# Tuning a minibinder against a winged helix-turn-helix regulator

Our target is a winged helix-turn-helix transcriptional regulator from Hyphomonadaceae: MNDENAALSFAALGHSSRVAILRLLVQAGDDGLSVTEMRDHLNMPATTFGHHLKAMAEAGLVTQARQGRSLISRADYGALQGLIGFLMEDCCRGVLTSRLEPELETS

We start from this 78-residue minibinder: GPEERQAMAFGPFRHPVRKVAGARIKELKAEGKGAEKEIEDLETFIEIVDTLHLFLELQAARAARERAEKKYGKEFFN

Co-folded model of the target and the binder:
Amino acid sequence: MNDENAALSFAALGHSSRVAILRLLVQAGDDGLSVTEMRDHLNMPATTFGHHLKAMAEAGLVTQARQGRSLISRADYGALQGLIGFLMEDCCRGVLTSRLEPELETS
Amino acid sequence: GPEERQAMAFGPFRHPVRKVAGARIKELKAEGKGAEKEIEDLETFIEIVDTLHLFLELQAARAARERAEKKYGKEFFN
């Protein structure tokens, strides 16, 4: 995943509801979760949930596969790896740098 | 393995990021009205960082379990 795609995925997570969905899928691991399971756990209205899940899938954060009669959602591990790289190398470097050099005084 | 290495590298990154964001939230709360959106954004950012760390920890734990099962699994049941 390149930096441009990682930045788009990060921007898509700018909603607390989407982060909650992602965290739930991370906890579910390879098993994933159905739409019903996720909604029940999050206590989220169907239209709001559907909007967020669709946006996350379009951003590449979530993959979906049919398993029997259920549509199972999983966190996209490659996308998560890309976000980690983006955060450690590109997004937050300046914040860490300013905190690590707090005290050069010339006056 | 590589999974553990990545989780170990993320921990030292996560601590100062969470500390700086938390301090900023405190400052914004002290400033009062007009900062609700920025506070929400920072809280969401902390949740993102925490979620990614959880992902790495779970991947490392799963990889370690799989290695142990491969090494000892057949002979353990006999």

Every structure and outcome you'll meet comes from prediction, with nothing measured at the bench.

Let's look at the site. The binder's second helix lies along a largely hydrophobic target surface that includes F10, V19, V26, L80 and I84, while its first helix reaches target L87 and M88. Binder Q6 hydrogen-bonds to target Q81, and binder R62 forms a salt bridge with target D30.

We compare each mutant with the best design so far, the template. Changes carry forward only when a mutant becomes the new template.

## 1. Positions 19 and 47

With K to L at position 19 and E to D at position 47, the binder's predicted hold is essentially unchanged. Neither residue at 19 makes steady contact. The acid at 47 goes from brushing target S16 and V19 to brushing V19 and R23, so there seems little to lose.

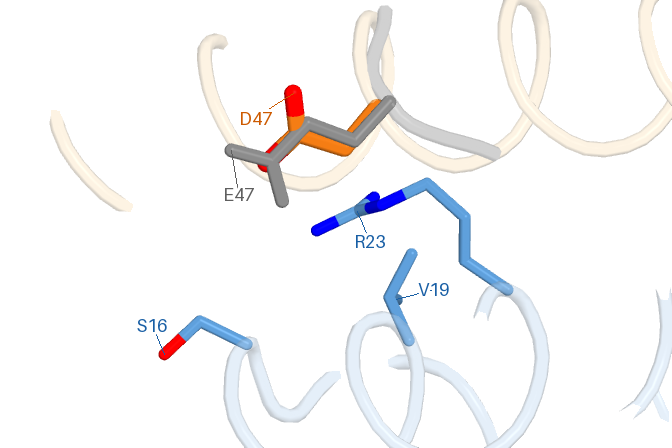
E to D at position 47 beside target S16, V19 and R23, with the old side chain gray, the new one orange and target residues blue. Throughout, dashed lines are the polar contacts of just the one model drawn; only those that persist from model to model count as bonds in the text.

## 2. Positions 55 and 56

Against the template, F to E at position 55 with L to M at position 56 sharply lowers predicted affinity. Binder F55 normally nestles among target V26, Y77, L80, Q81 and I84, and L56 rests on I84. The mutant has no reliable placement. Burying a charge is the likely problem, though we can't separate the changes.

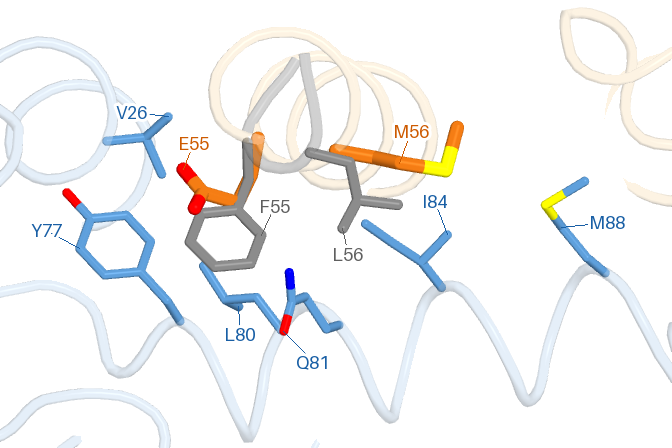
F to E at position 55 and L to M at position 56, with target V26, Y77, L80, Q81, I84 and M88.

## 3. Position 52

L to Y at position 52 is predicted to be highly detrimental to binding. The leucine fits against target L80, L83 and I84, whereas tyrosine leaves the model unsure how the proteins meet. A bulky ring with a hydroxyl probably overfills this greasy spot.

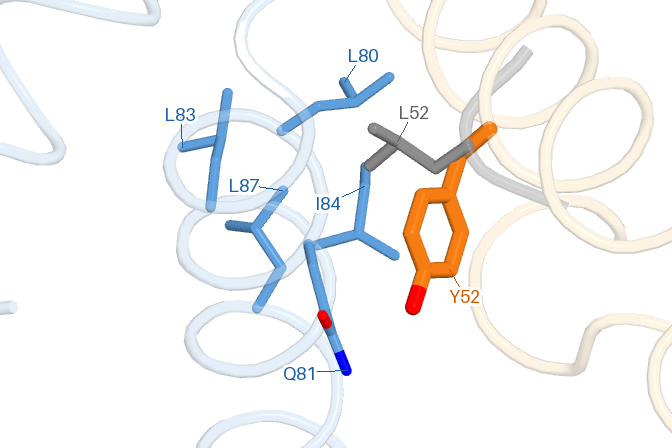
L to Y at position 52, with target L80, Q81, L83, I84 and L87.

## 4. Position 22

For G to K at position 22, we'd expect stronger binding than the template's. Neither residue steadily touches the target, and binder L54 even loses target R23, so contacts don't explain the gain. Replacing flexible glycine may steady the first helix. This becomes our template.

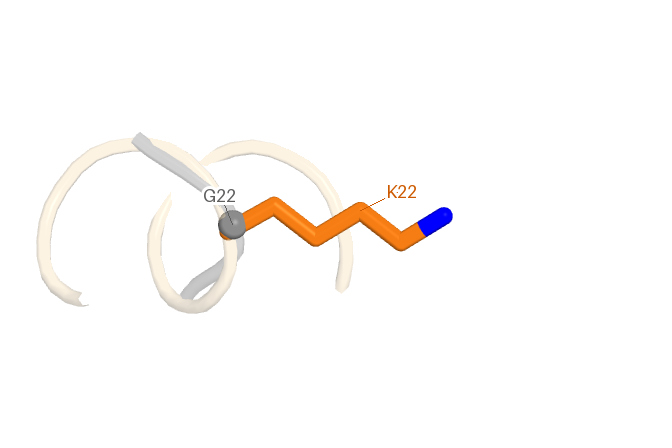
G to K at position 22, with the old binder laid onto the new pose and no target residue close enough to draw.

## 5. Position 58

The modeled complex suggests that L to I at position 58 leaves binding about the same. Both isomers lean on target V26, which apparently accepts either branching pattern.

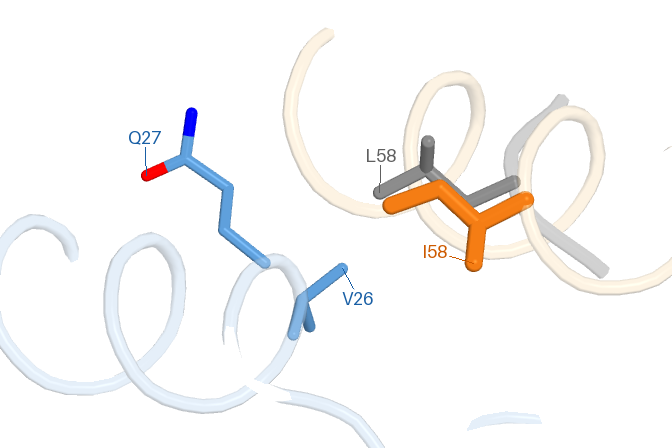
L to I at position 58, with target V26 and Q27.

## 6. Positions 13 and 55

With F to I at position 13 and F to E at position 55, the predicted hold loosens drastically, and no trustworthy pose emerges. We give up one ring against target L87, M88 and C92, and another beside target Y77 and I84. Both E55 mutants fare badly, but each carries a second change.

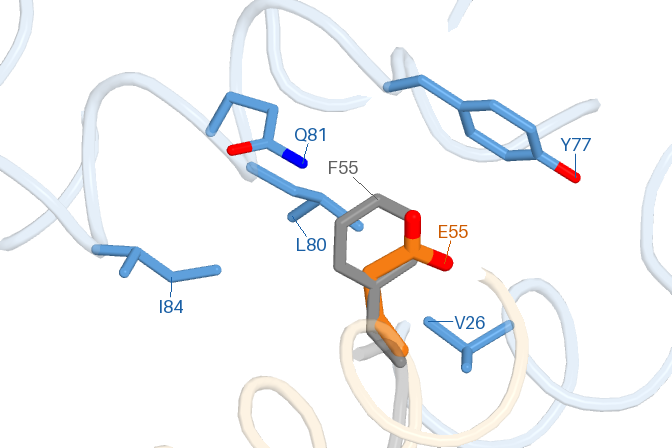
F to E at position 55, laid onto the earlier design's pose, with target V26, Y77, L80, Q81 and I84.

## 7. Position 50

Relative to the template, D to G at position 50 greatly lowers predicted affinity. The aspartate has no steady target contact, yet without it the model can't place the binder convincingly. Glycine here may destabilize the helix that presents most of the interface.

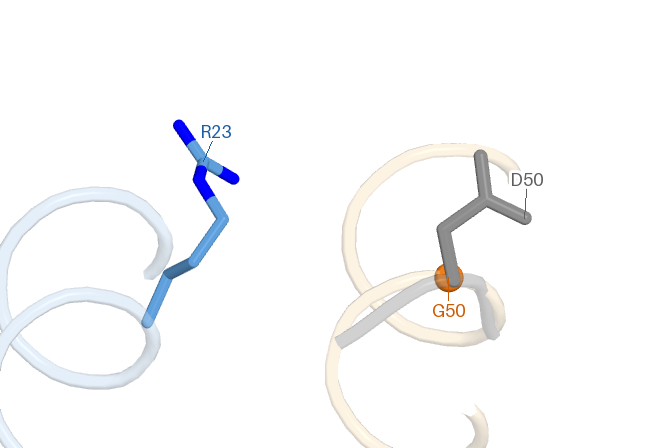
D to G at position 50, near target R23.

## 8. Positions 10 and 52

Together, F to S at position 10 and L to A at position 52 are predicted to harm binding severely. Binder F10 covers target I84 and M88, and L52 also meets I84. Shrinking both presumably leaves that hydrophobic patch poorly covered, and the docking becomes uncertain.

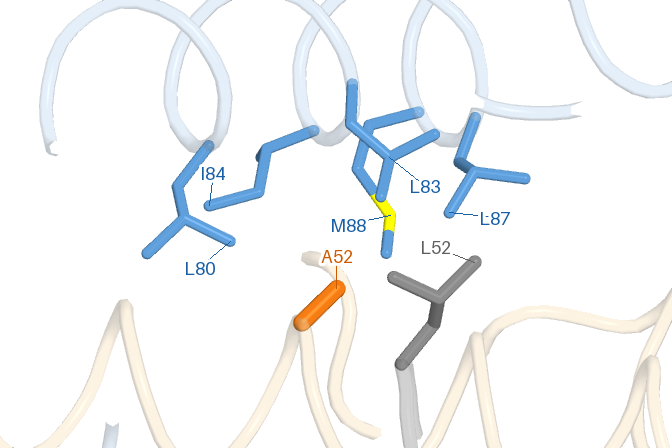
L to A at position 52, with target L80, L83, I84, L87 and M88.

## 9. Positions 48 and 54

For I to N at position 48 with L to K at position 54, we'd expect far weaker binding. Binder I48 sits on target F10, L13 and V19, and L54 on target V26 and Q27. The mutant finds no dependable pose, plausibly because amide and charged groups would rather stay in water.

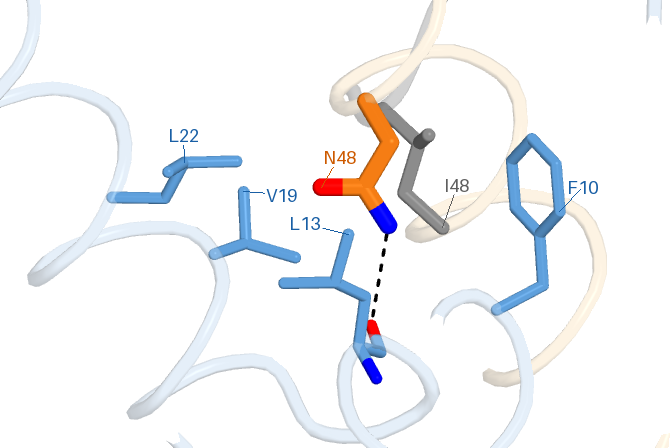
I to N at position 48, with target F10, L13, V19 and L22.

## 10. Positions 13 and 54

The model suggests that F to W at position 13 with L to H at position 54 loosens binding greatly. Tryptophan keeps target L87 and M88 but loses C92. Histidine only grazes target V26 and Q27, where leucine made solid contact. Either poorer fit could be responsible.

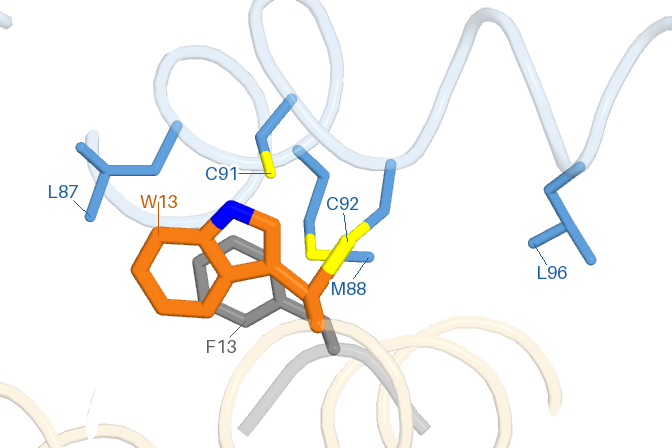
F to W at position 13, with target L87, M88, C91, C92 and L96.

## 11. Positions 45 and 51

With F to L at position 45 and T to D at position 51, the computed hold is much looser, with no credible pose. In the template, F45 contacts target F10, while T51 lies against target L22 and R23 and hydrogen-bonds to the latter. Aspartate might seem a good partner for arginine, but it would also put a charge beside that leucine. The lost ring may matter too.

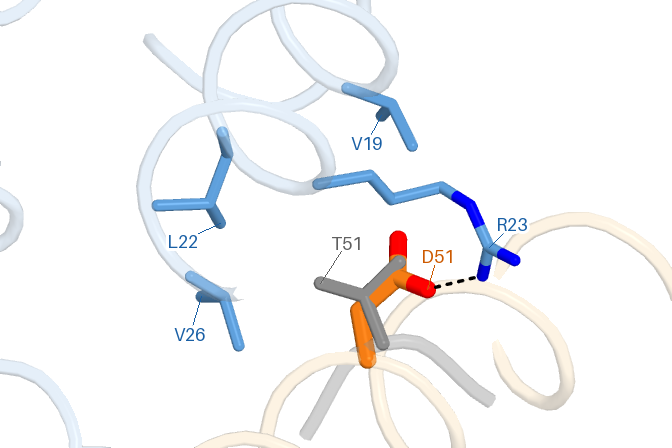
T to D at position 51, with target V19, L22, R23 and V26.

## 12. Positions 9 and 45

Compared with the template, A to L at position 9 plus F to Y at position 45 lowers predicted affinity. Position 9 still just skims target M88, and 45 still meets target F10. But the pose shifts: binder L54 regains target R23, while F13 loses target C92 and T51 loses its hydrogen bond. Added bulk at either position may nudge the binder aside.

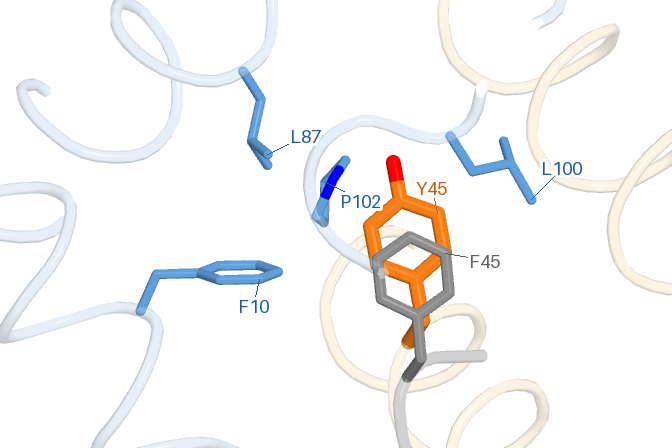
F to Y at position 45, with target F10, L87, L100 and P102.

## 13. Position 54

L to V at position 54 is predicted to be detrimental. Leucine spans target V26 and Q27, while valine scarcely reaches V26, and binder T51's hydrogen bond disappears. Being hydrophobic evidently isn't enough here; length seems to count too.

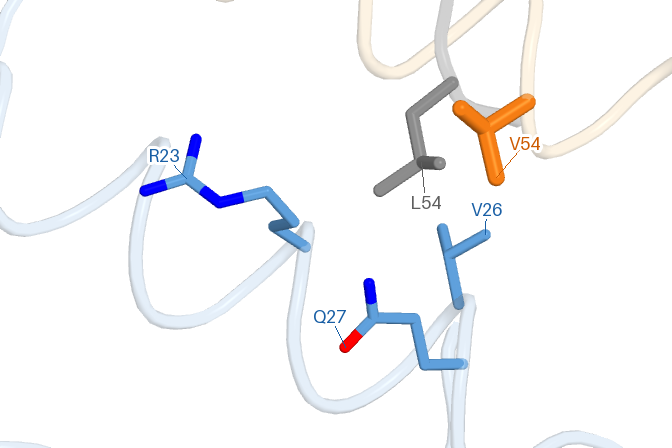
L to V at position 54, with target R23, V26 and Q27.

## 14. Positions 47 and 48

For E to L at position 47 with I to G at position 48, we'd expect much weaker binding. The glutamate only brushes the target, but the isoleucine fills the space by target F10, L13 and V19. With no reliable pose to inspect, our main suspect is glycine, which removes that packing and may weaken the helix.

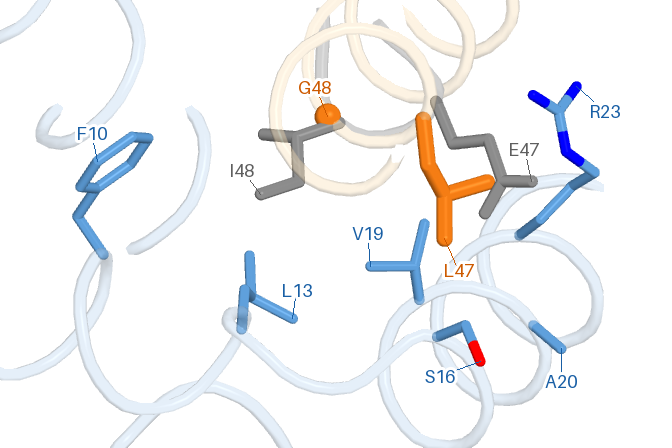
E to L at position 47 and I to G at position 48, laid onto the earlier design's pose, with target F10, L13, S16, V19, A20 and R23.

## 15. Position 44

The modeled complex suggests that T to S at position 44 loosens binding. Threonine presses on target G14, while serine makes only glancing contact with L13, H15, S16 and V19. Binder T51 picks up target V26 but loses its hydrogen bond. The missing methyl group probably helped seat this stretch of helix.

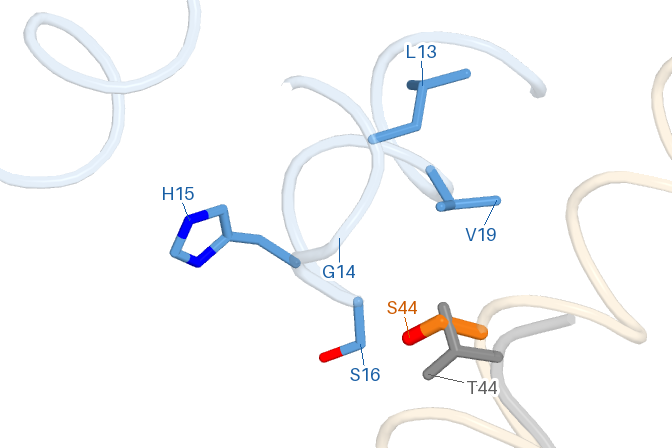
T to S at position 44, with target L13, G14, H15, S16 and V19.

## 16. Position 13

With F to L at position 13, the predicted hold loosens sharply. Leucine trades target L87, M88 and C92 for C91 alone. Binder F45 also loses target F10, and T51 its hydrogen bond. This time the change is isolated, and it suggests the patch suits phenylalanine's particular size and flat shape.

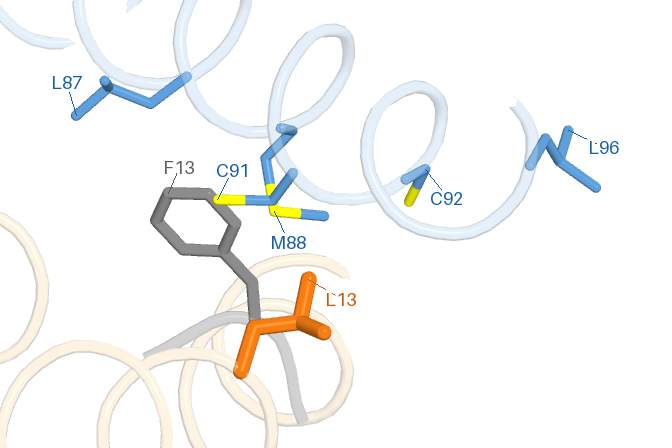
F to L at position 13, with target L87, M88, C91, C92 and L96.

## 17. Positions 31 and 44

Against the template, E to L at position 31 with T to I at position 44 raises predicted affinity. Position 31 makes no steady target contact either way. Isoleucine keeps target G14 and adds H15 and S16. Given the serine result, nonpolar bulk at 44 is the likelier cause, though we haven't isolated it. This is our new template.

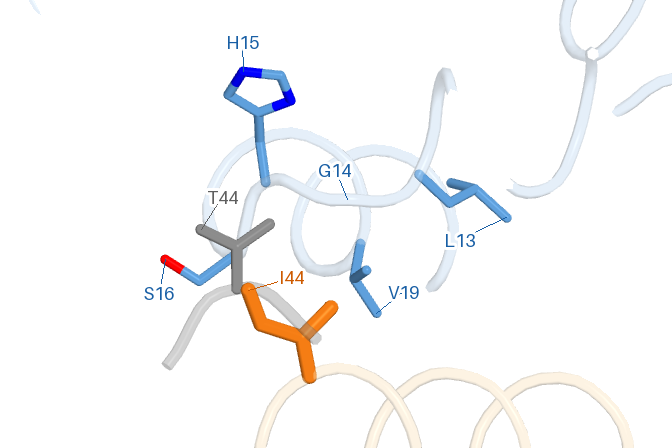
T to I at position 44, with target L13, G14, H15, S16 and V19.

## 18. Positions 16 and 47

P to R at position 16 with E to M at position 47 is predicted to benefit binding. Position 16 moves from target L100 to T97. Methionine settles onto target S16 and V19, which glutamate only skimmed. Its flexible, nonpolar chain plausibly suits the valine, though either change could supply the gain. We keep both.

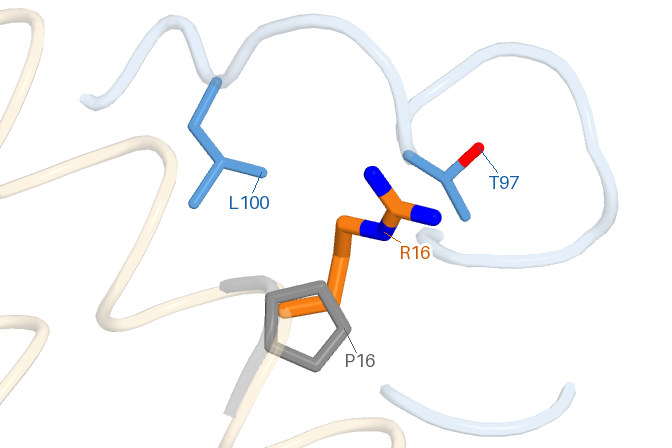
P to R at position 16, with target T97 and L100.

## What this target wants

That mutant is our best overall, with a confidently modeled interface and far stronger predicted binding than the start: GPEERQAMAFGPFRHRVRKVAKARIKELKALGKGAEKEIEDLEIFIMIVDTLHLFLELQAARAARERAEKKYGKEFFN

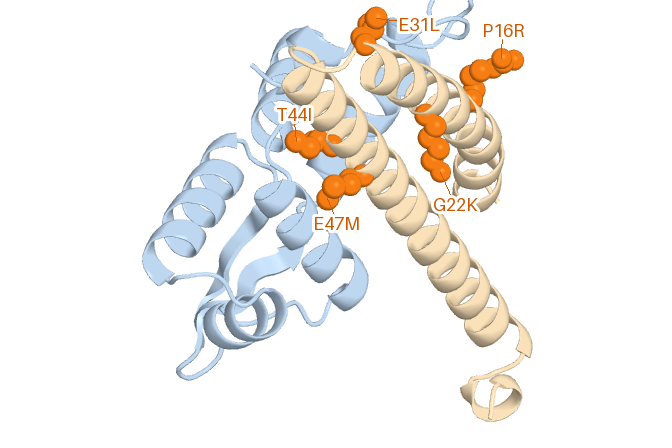
The final complex, with the target pale blue, the binder pale orange and side chains that differ from the start as orange spheres.

The predictions favor a well-fitted hydrophobic face, carried by binder F10, F13, F45, I48, L52, L54 and F55, with T51 beside target L22 and R23. Single changes make the clearest case for phenylalanine at 13 and leucine at 52 and 54; the others were changed only in pairs. Position 58 accepts leucine or isoleucine. The polar links from binder Q6 and R62 persist, but were never tested.

Around target G14 to V19, the model favors nonpolar reach from binder I44 and M47, though these arrive alongside L31 and R16, respectively. It also prefers lysine to glycine at 22, away from the interface.

Finally, the predictions argue against putting glycine into the helices, adding charged or polar groups to the hydrophobic face, and shrinking or enlarging side chains that already fit snugly.